Client: The target is 2'-phosphotransferase from Psoroptidia: MPINSKYISYLLRHDSRIETIVDDYGFISLNDLNRIIQNDKHELINEQQLIQMAEDSTTKKRFEYEYRSSDEDPNISKLYIRALNGHSFALRANIFEPYINKDKSSSKYIYHVTNSHLINNILNEGLKPMARQFVHLYEQKDLVKYDGKRNTLLEIGPINEEIRLFRSKNGYLMCPDIIPPKYIKPIKR

The starting minibinder is: EDKVLKKLYEAFLELYDKIDDDEDFNEAVQKFLKIKAQYENGEISEGEYVKDFAKAYRDTEKLNQ

A model of the two together, with the target as the first chain:
Amino acid sequence: MPINSKYISYLLRHDSRIETIVDDYGFISLNDLNRIIQNDKHELINEQQLIQMAEDSTTKKRFEYEYRSSDEDPNISKLYIRALNGHSFALRANIFEPYINKDKSSSKYIYHVTNSHLINNILNEGLKPMARQFVHLYEQKDLVKYDGKRNTLLEIGPINEEIRLFRSKNGYLMCPDIIPPKYIKPIKR
Amino acid sequence: EDKVLKKLYEAFLELYDKIDDDEDFNEAVQKFLKIKAQYENGEISEGEYVKDFAKAYRDTEKLNQ
């Protein structure tokens, strides 16, 4: 099968590797998409090819694209693409609710557990999702689960608009962004 | 490298290119995804994978007619 709009649509709708890297609204960068294409086909597509496929009026419109500024250099734009519909997996926007701190009269704190040898890096650079989509957080201190490696407790807060939070179906909290060091304090278990 | 998995994945992509990717074929696509996952997880043998794939392939071709 050649690299055409049907193949790209298949990847964006049904490929499990795509499912793990799309954003909440189903967008993936062209660079990430090309890593999957290269693994399957030993070929790449460029922006012009993708734009032509997305804008072809002679066939069914299957996907759309947008440009986003690069985090590393705001003068560089990167192409992002998503399927319009037909996903075989739920998009994260459908399973994640924004968390809203209802009690503005008191400071709200949340919790994270990590390895003790990572603490200095976290306090210098912040708490990052790393290879995951989200930093995973506990809403209450007494819910924190420890193991032999993850035994150092971090208190995070006070929660405000700079710390964007979502609730999973299991009830724990998630943050897609880096949490700045100014919100992070090691505390006693 | 799993040669059977690669060959059947490519055969499915060629079939997918021929069919309408609207609602009528969503069940067929889900069946292929399920069979592939069963094989990848070790739930079915290579022989069962080939057999189940061939049946799903013929059934899907009939729908495309």

Consultant: All structures and binding outcomes here are computer predictions, not measurements.

Client: What comes of mutating the binder's lysine 18 to glycine, aspartate 20 to leucine and leucine 33 to proline?

Consultant: A much weaker binder is expected. Lys18 grazed the target's Lys6, Asp20 had no lasting partner, and Leu33 rested against target His14. The variant cannot be placed reliably, perhaps because glycine and proline destabilize helices.

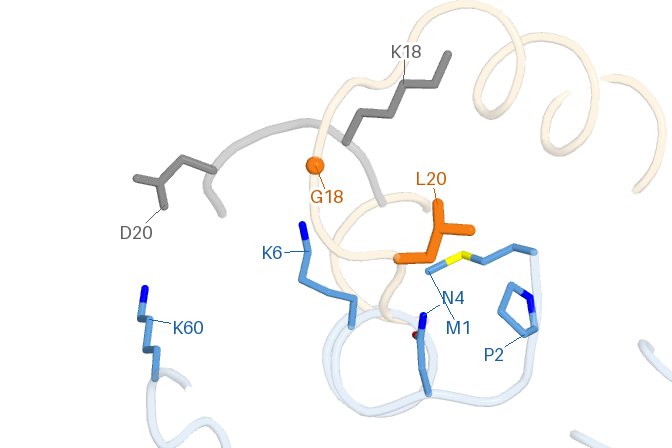
Aspartate 20 to leucine and lysine 18 to glycine on the earlier pose, with old side chains gray, new ones orange and target residues, including Lys6 and Lys60, blue. Throughout, dashed lines are the polar contacts of just the one model drawn; some don't hold up in repeat predictions, and the text doesn't count them.

Client: And tyrosine 9 to phenylalanine with phenylalanine 32 to tyrosine?

Consultant: This design is expected to bind more weakly than the start, and its placement is uncertain. Phe9 lacks the hydroxyl that bonded to the target's Asp40, though position 32, previously without a stable contact, could also contribute.

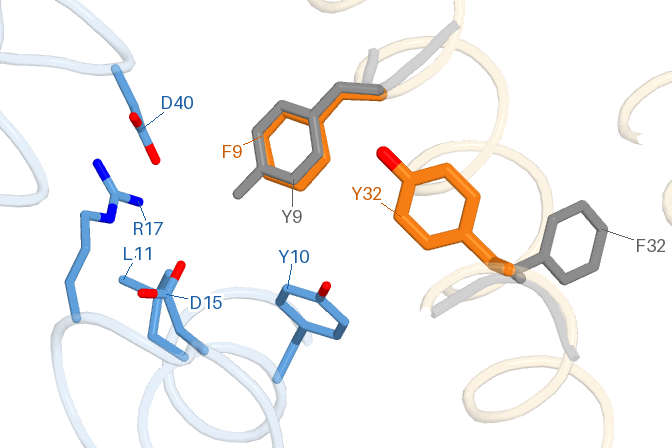
Tyrosine 9 to phenylalanine and phenylalanine 32 to tyrosine, overlaid near target Tyr10 and Asp40.

Client: What about asparagine 26 to aspartate?

Consultant: Predicted binding is weaker. Asn26, in helix 2, had no consistent partner and the variant has no dependable pose, so contacts don't explain it.

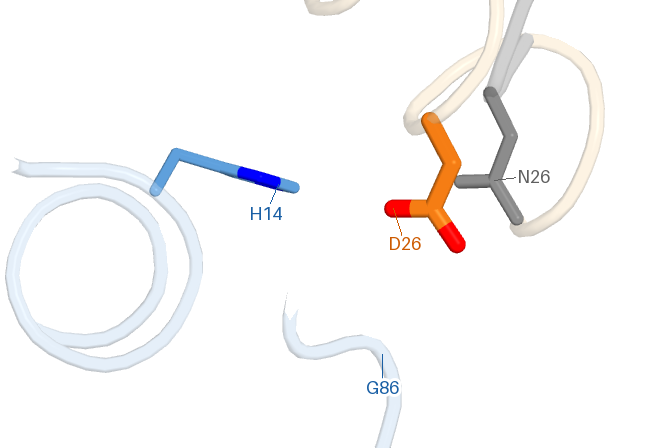
Asparagine 26 to aspartate, overlaid near target His14 and Gly86.

Client: Glutamate 27 to valine?

Consultant: Expect a weaker binder, with no settled pose. Glu27 made no regular contact with the target, leaving the cause unclear.

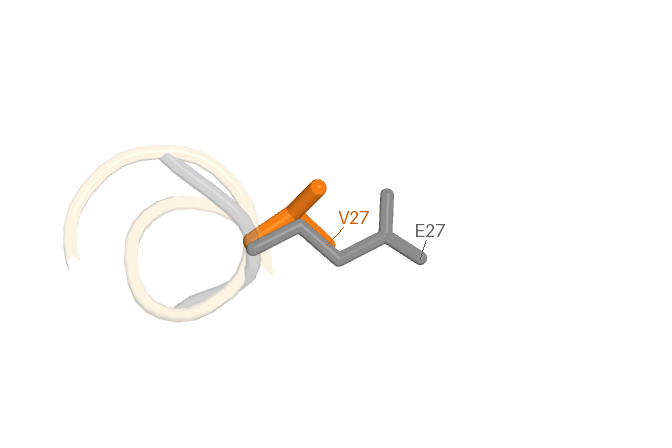
Glutamate 27 to valine, with no target residue close enough to draw.

Client: Leucine 13 to tyrosine plus aspartate 22 to glutamate?

Consultant: That is expected to bind far more weakly than the start. Leu13 nestled against the target's Met1, Tyr7 and Tyr10, while Asp22 paired with its Lys60. Tyrosine may be too bulky there, but no reliable pose confirms this.

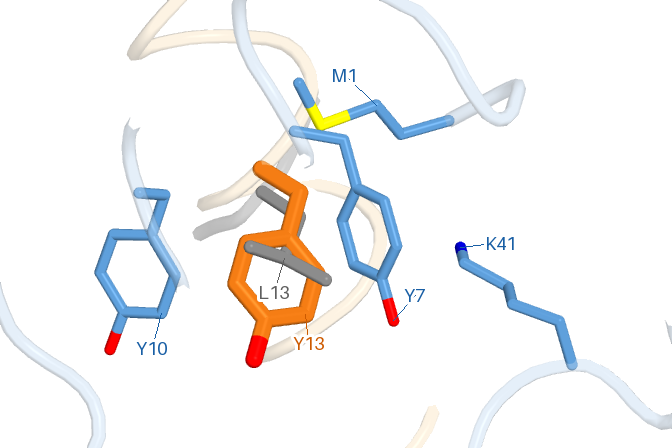
Leucine 13 to tyrosine, overlaid near target Met1, Tyr7 and Tyr10.

Client: Aspartate 22 to glutamate, phenylalanine 25 to glutamate and glutamine 30 to alanine?

Consultant: A much stronger binder is expected, and this becomes the running best. Glu22 keeps the salt bridge to target Lys60 and adds one to Arg132. Position 25, formerly unengaged, pairs with target Lys6. Where Gln30 skimmed the target's His14 and Ser88, Ala30 sits against its Met130 and Ala131. Meanwhile, the binder's Asp21 trades salt bridges with target Arg13 and Arg62 for a hydrogen bond to Asn115. The acids plausibly suit this basic surface while alanine lets helix 2 approach, but the credit is shared.

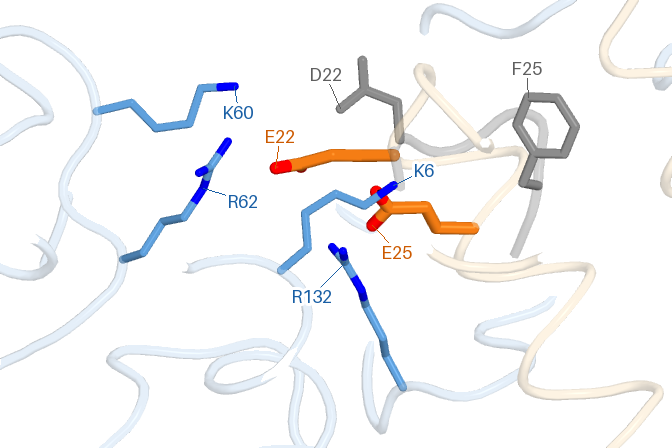
Aspartate 22 to glutamate and phenylalanine 25 to glutamate, with target Lys6, Lys60 and Arg132.

Client: From there, leucine 13 to serine, glutamate 23 to serine and asparagine 26 to isoleucine?

Consultant: Predicted binding is far weaker, with no credible pose. In the running best, Glu23 hydrogen-bonds to the target's His112 and Thr114, and Asn26 to its backbone at Pro129, Ala131 and Arg132. Isoleucine's side chain cannot make such bonds, and serine offers neither glutamate's reach nor Leu13's hydrophobic surface.

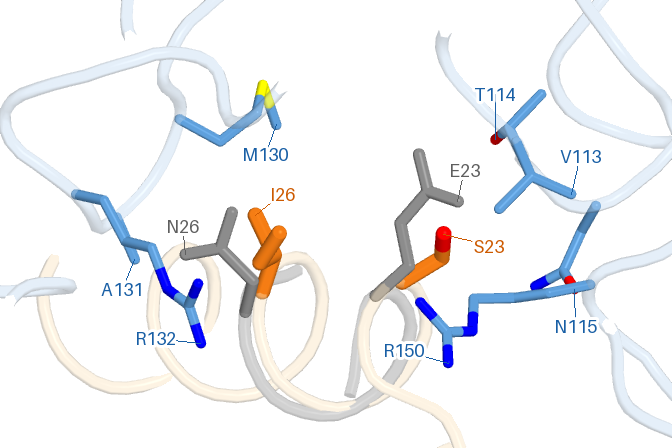
Glutamate 23 to serine and asparagine 26 to isoleucine, with target Thr114, Ala131 and Arg132.

Client: Tyrosine 16 to glutamate and glutamate 27 to lysine?

Consultant: Expect a much weaker binder that cannot be placed with confidence. Tyr16 lay against the target's Met1, Lys6 and Tyr10, and Glu27 against its Leu118 and Met130. Losing the ring or reversing the charge could be responsible.

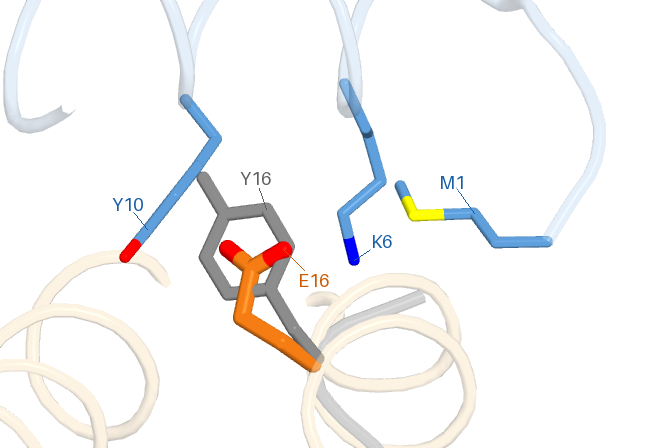
Tyrosine 16 to glutamate, overlaid near target Met1, Lys6 and Tyr10.

Client: Aspartate 21 to leucine?

Consultant: The prediction is a weaker binder. This loop residue gives up its hydrogen bond to the target's Asn115 and leans on its Lys6 and Arg62. The pose shifts, and the binder's Tyr16 and Glu23 also lose hydrogen bonds, suggesting that Asp21 helps align the interface.

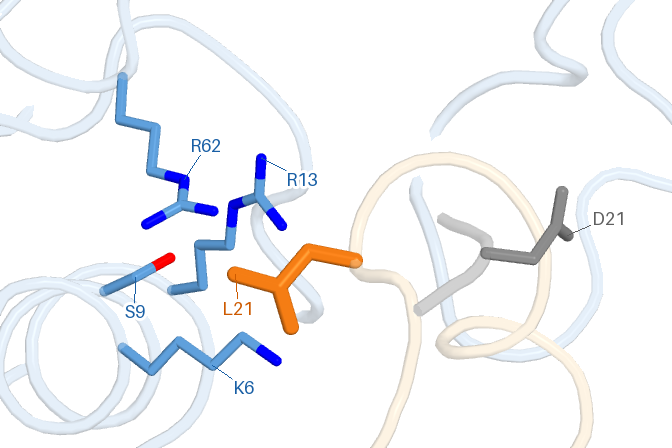
Aspartate 21 to leucine, with target Lys6, Arg13 and Arg62.

Client: Tyrosine 9 to phenylalanine with glutamate 23 to tyrosine?

Consultant: Together they are expected to weaken binding. Phe9 meets the target's Tyr10 but loses hydrogen bonds to its Arg17 and Asp40. Tyr23 exchanges bonds to target His112 and Thr114 for packing against Leu118, Ile122, Leu127 and Met130.

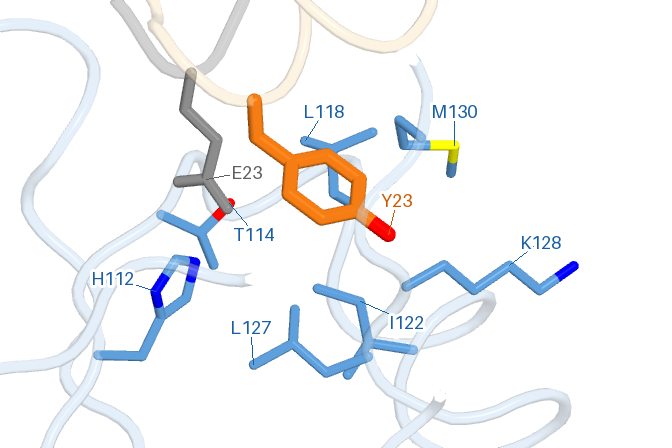
Glutamate 23 to tyrosine, with target Leu118, Ile122 and Met130.

Client: And glutamate 23 to tyrosine alone?

Consultant: It too is expected to be a weaker binder than the running best. The ring touches the target's His112, Leu118 and Leu127, which apparently fails to repay glutamate's lost hydrogen bonds and charge.

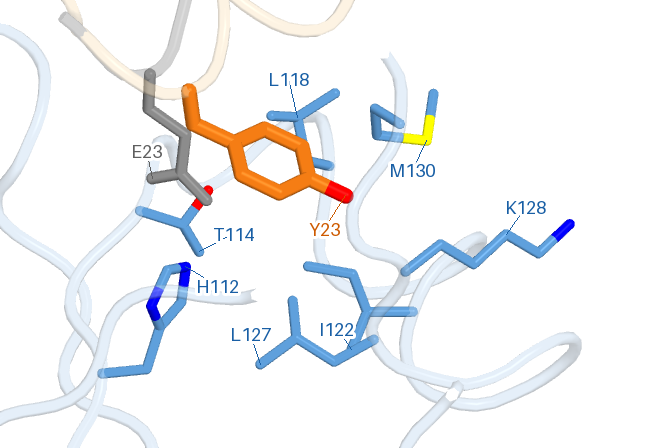
Glutamate 23 to tyrosine, with target His112, Thr114 and Leu127.

Client: Leucine 13 to tyrosine, valine 29 to tyrosine and leucine 63 to tryptophan?

Consultant: A far weaker binder is predicted, without a trustworthy pose. All three mutations enlarge residues that already fit against the target: Leu13 at its Met1, Tyr7 and Tyr10, Val29 at its Tyr10, His14 and Ala131, and Leu63 at its His117. Crowding is a likely cause.

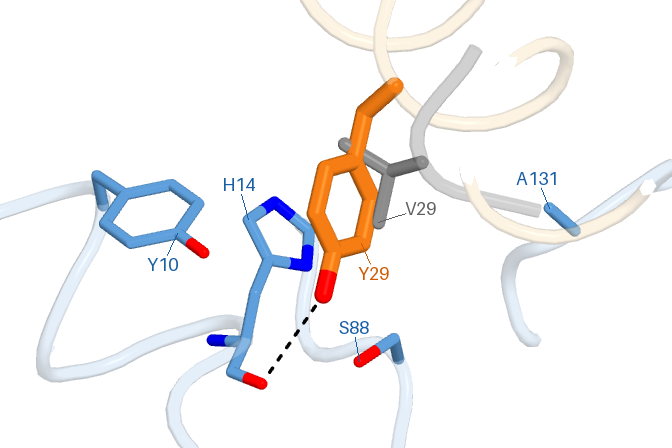
Valine 29 to tyrosine, with target Tyr10, His14 and Ala131.

Client: Tyrosine 9 to glycine and valine 29 to arginine?

Consultant: Expected binding is much weaker, and no clear pose emerges. Glycine removes the side chain that bonded to target Arg17 and Asp40, while arginine brings length and charge to valine's compact site. Either could hurt.

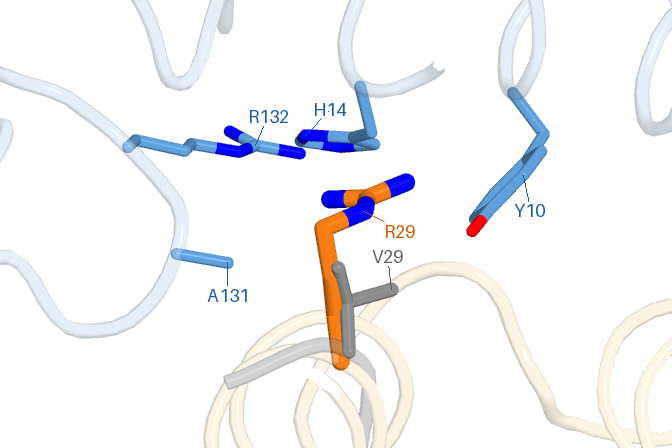
Valine 29 to arginine, overlaid near target Tyr10, His14 and Arg132.

Client: Aspartate 24 to leucine?

Consultant: This is expected to be a stronger binder and becomes the running best. Asp24 bonded to the target's Asn115, His117 and Lys149, whereas Leu24 merely brushes its Leu118, so local contacts don't explain the gain. Neighbours may benefit: Asp21 escapes the like charge of target Asp147, and Glu23 settles against target Arg150, though it loses its bond to Thr114.

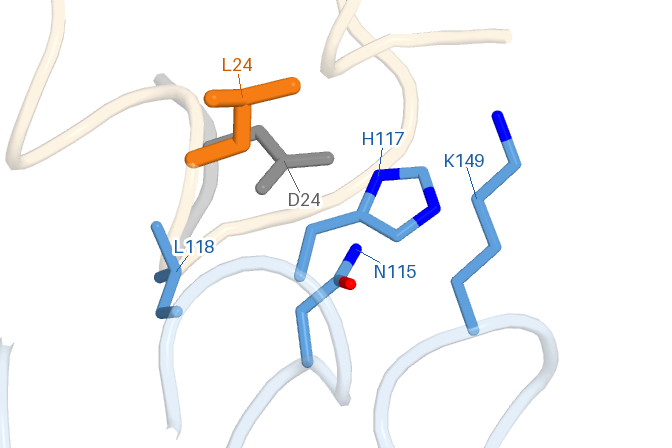
Aspartate 24 to leucine, with target Asn115, His117, Leu118 and Lys149.

Client: Glutamate 27 to valine with phenylalanine 32 to tyrosine?

Consultant: Stronger binding is predicted, so both join the running best. Glu27 touched the target's Met130, and Val27 also reaches its Leu118, a sensible hydrophobic match. Position 32 now grazes target Tyr10. Neither mutation is isolated here, but valine's poorer showing in the starting design may reflect position 27 then lying outside the interface.

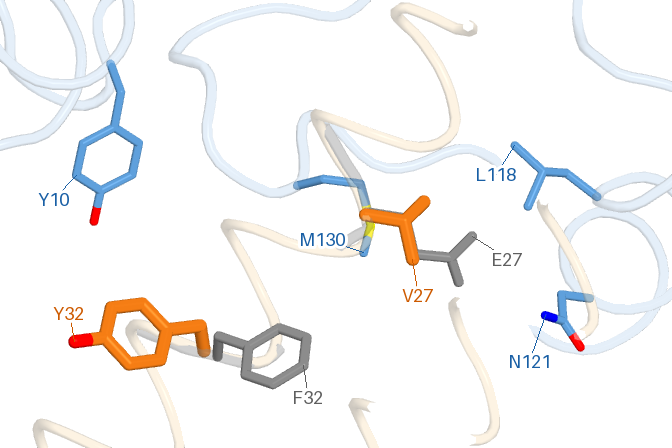
Glutamate 27 to valine and phenylalanine 32 to tyrosine, with target Tyr10, Leu118 and Met130.

Client: Tyrosine 9 to methionine?

Consultant: That gives a predicted weaker binder. Tyr9 pressed against and hydrogen-bonded to target Asp40, while Met9 only skims that area, probably for lack of the rigid ring and hydroxyl.

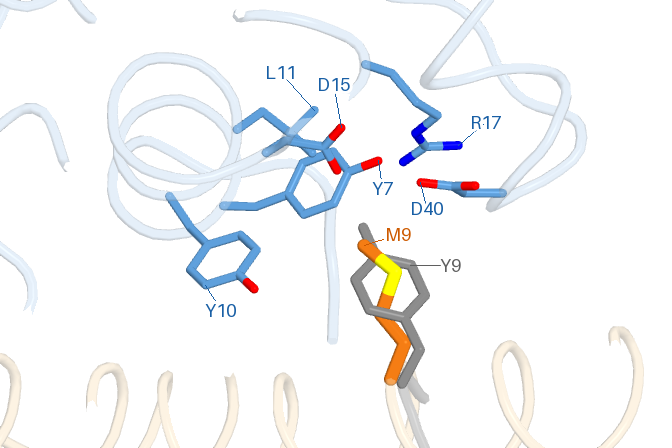
Tyrosine 9 to methionine, with target Tyr10, Arg17 and Asp40.

Client: Which design ranks highest overall?

Consultant: The one carrying Glu22, Leu24, Glu25, Val27, Ala30 and Tyr32, expected to be a much stronger binder than the start: EDKVLKKLYEAFLELYDKIDDEELENVAVAKYLKIKAQYENGEISEGEYVKDFAKAYRDTEKLNQ

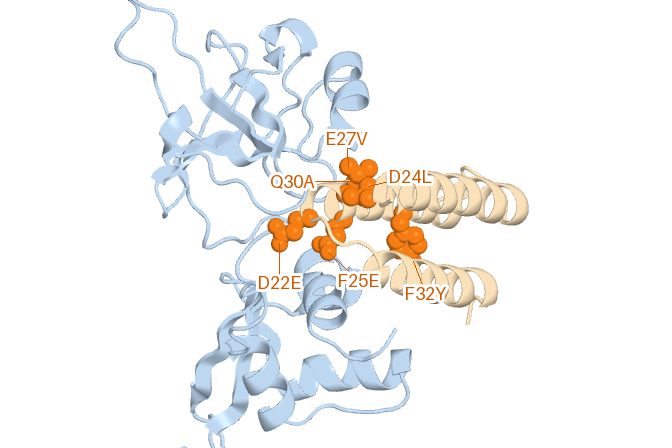
The final complex, with the target pale blue, the binder pale orange and mutated side chains as orange spheres.

Client: So what does this target want from a binder?

Consultant: On helix 1, the predictions favor Tyr9 bonding to the target's Asp40, with hydrophobic or aromatic Phe12, Leu13 and Tyr16 around its Tyr10. They favor acids at binder positions 20, 22, 23 and 25, facing target Lys149, Lys60, Arg150 and Lys6 respectively. Asp21 supplies a hydrogen bond to target Asn115, and Asn26 bonds to the target's backbone at Pro129 and Ala131. Small nonpolar residues at binder positions 27, 29 and 30 suit the surface around target Leu118, Met130 and Ala131, while Leu63 on helix 3 meets target His117.

The predictions disfavor trading the hydrogen bonds at binder positions 9, 21 and 23 for packing. Less certainly, since these mutations come in groups, they argue against bulky residues at 13 and 29, charges at 16 and 29, and glycine or proline within the helices.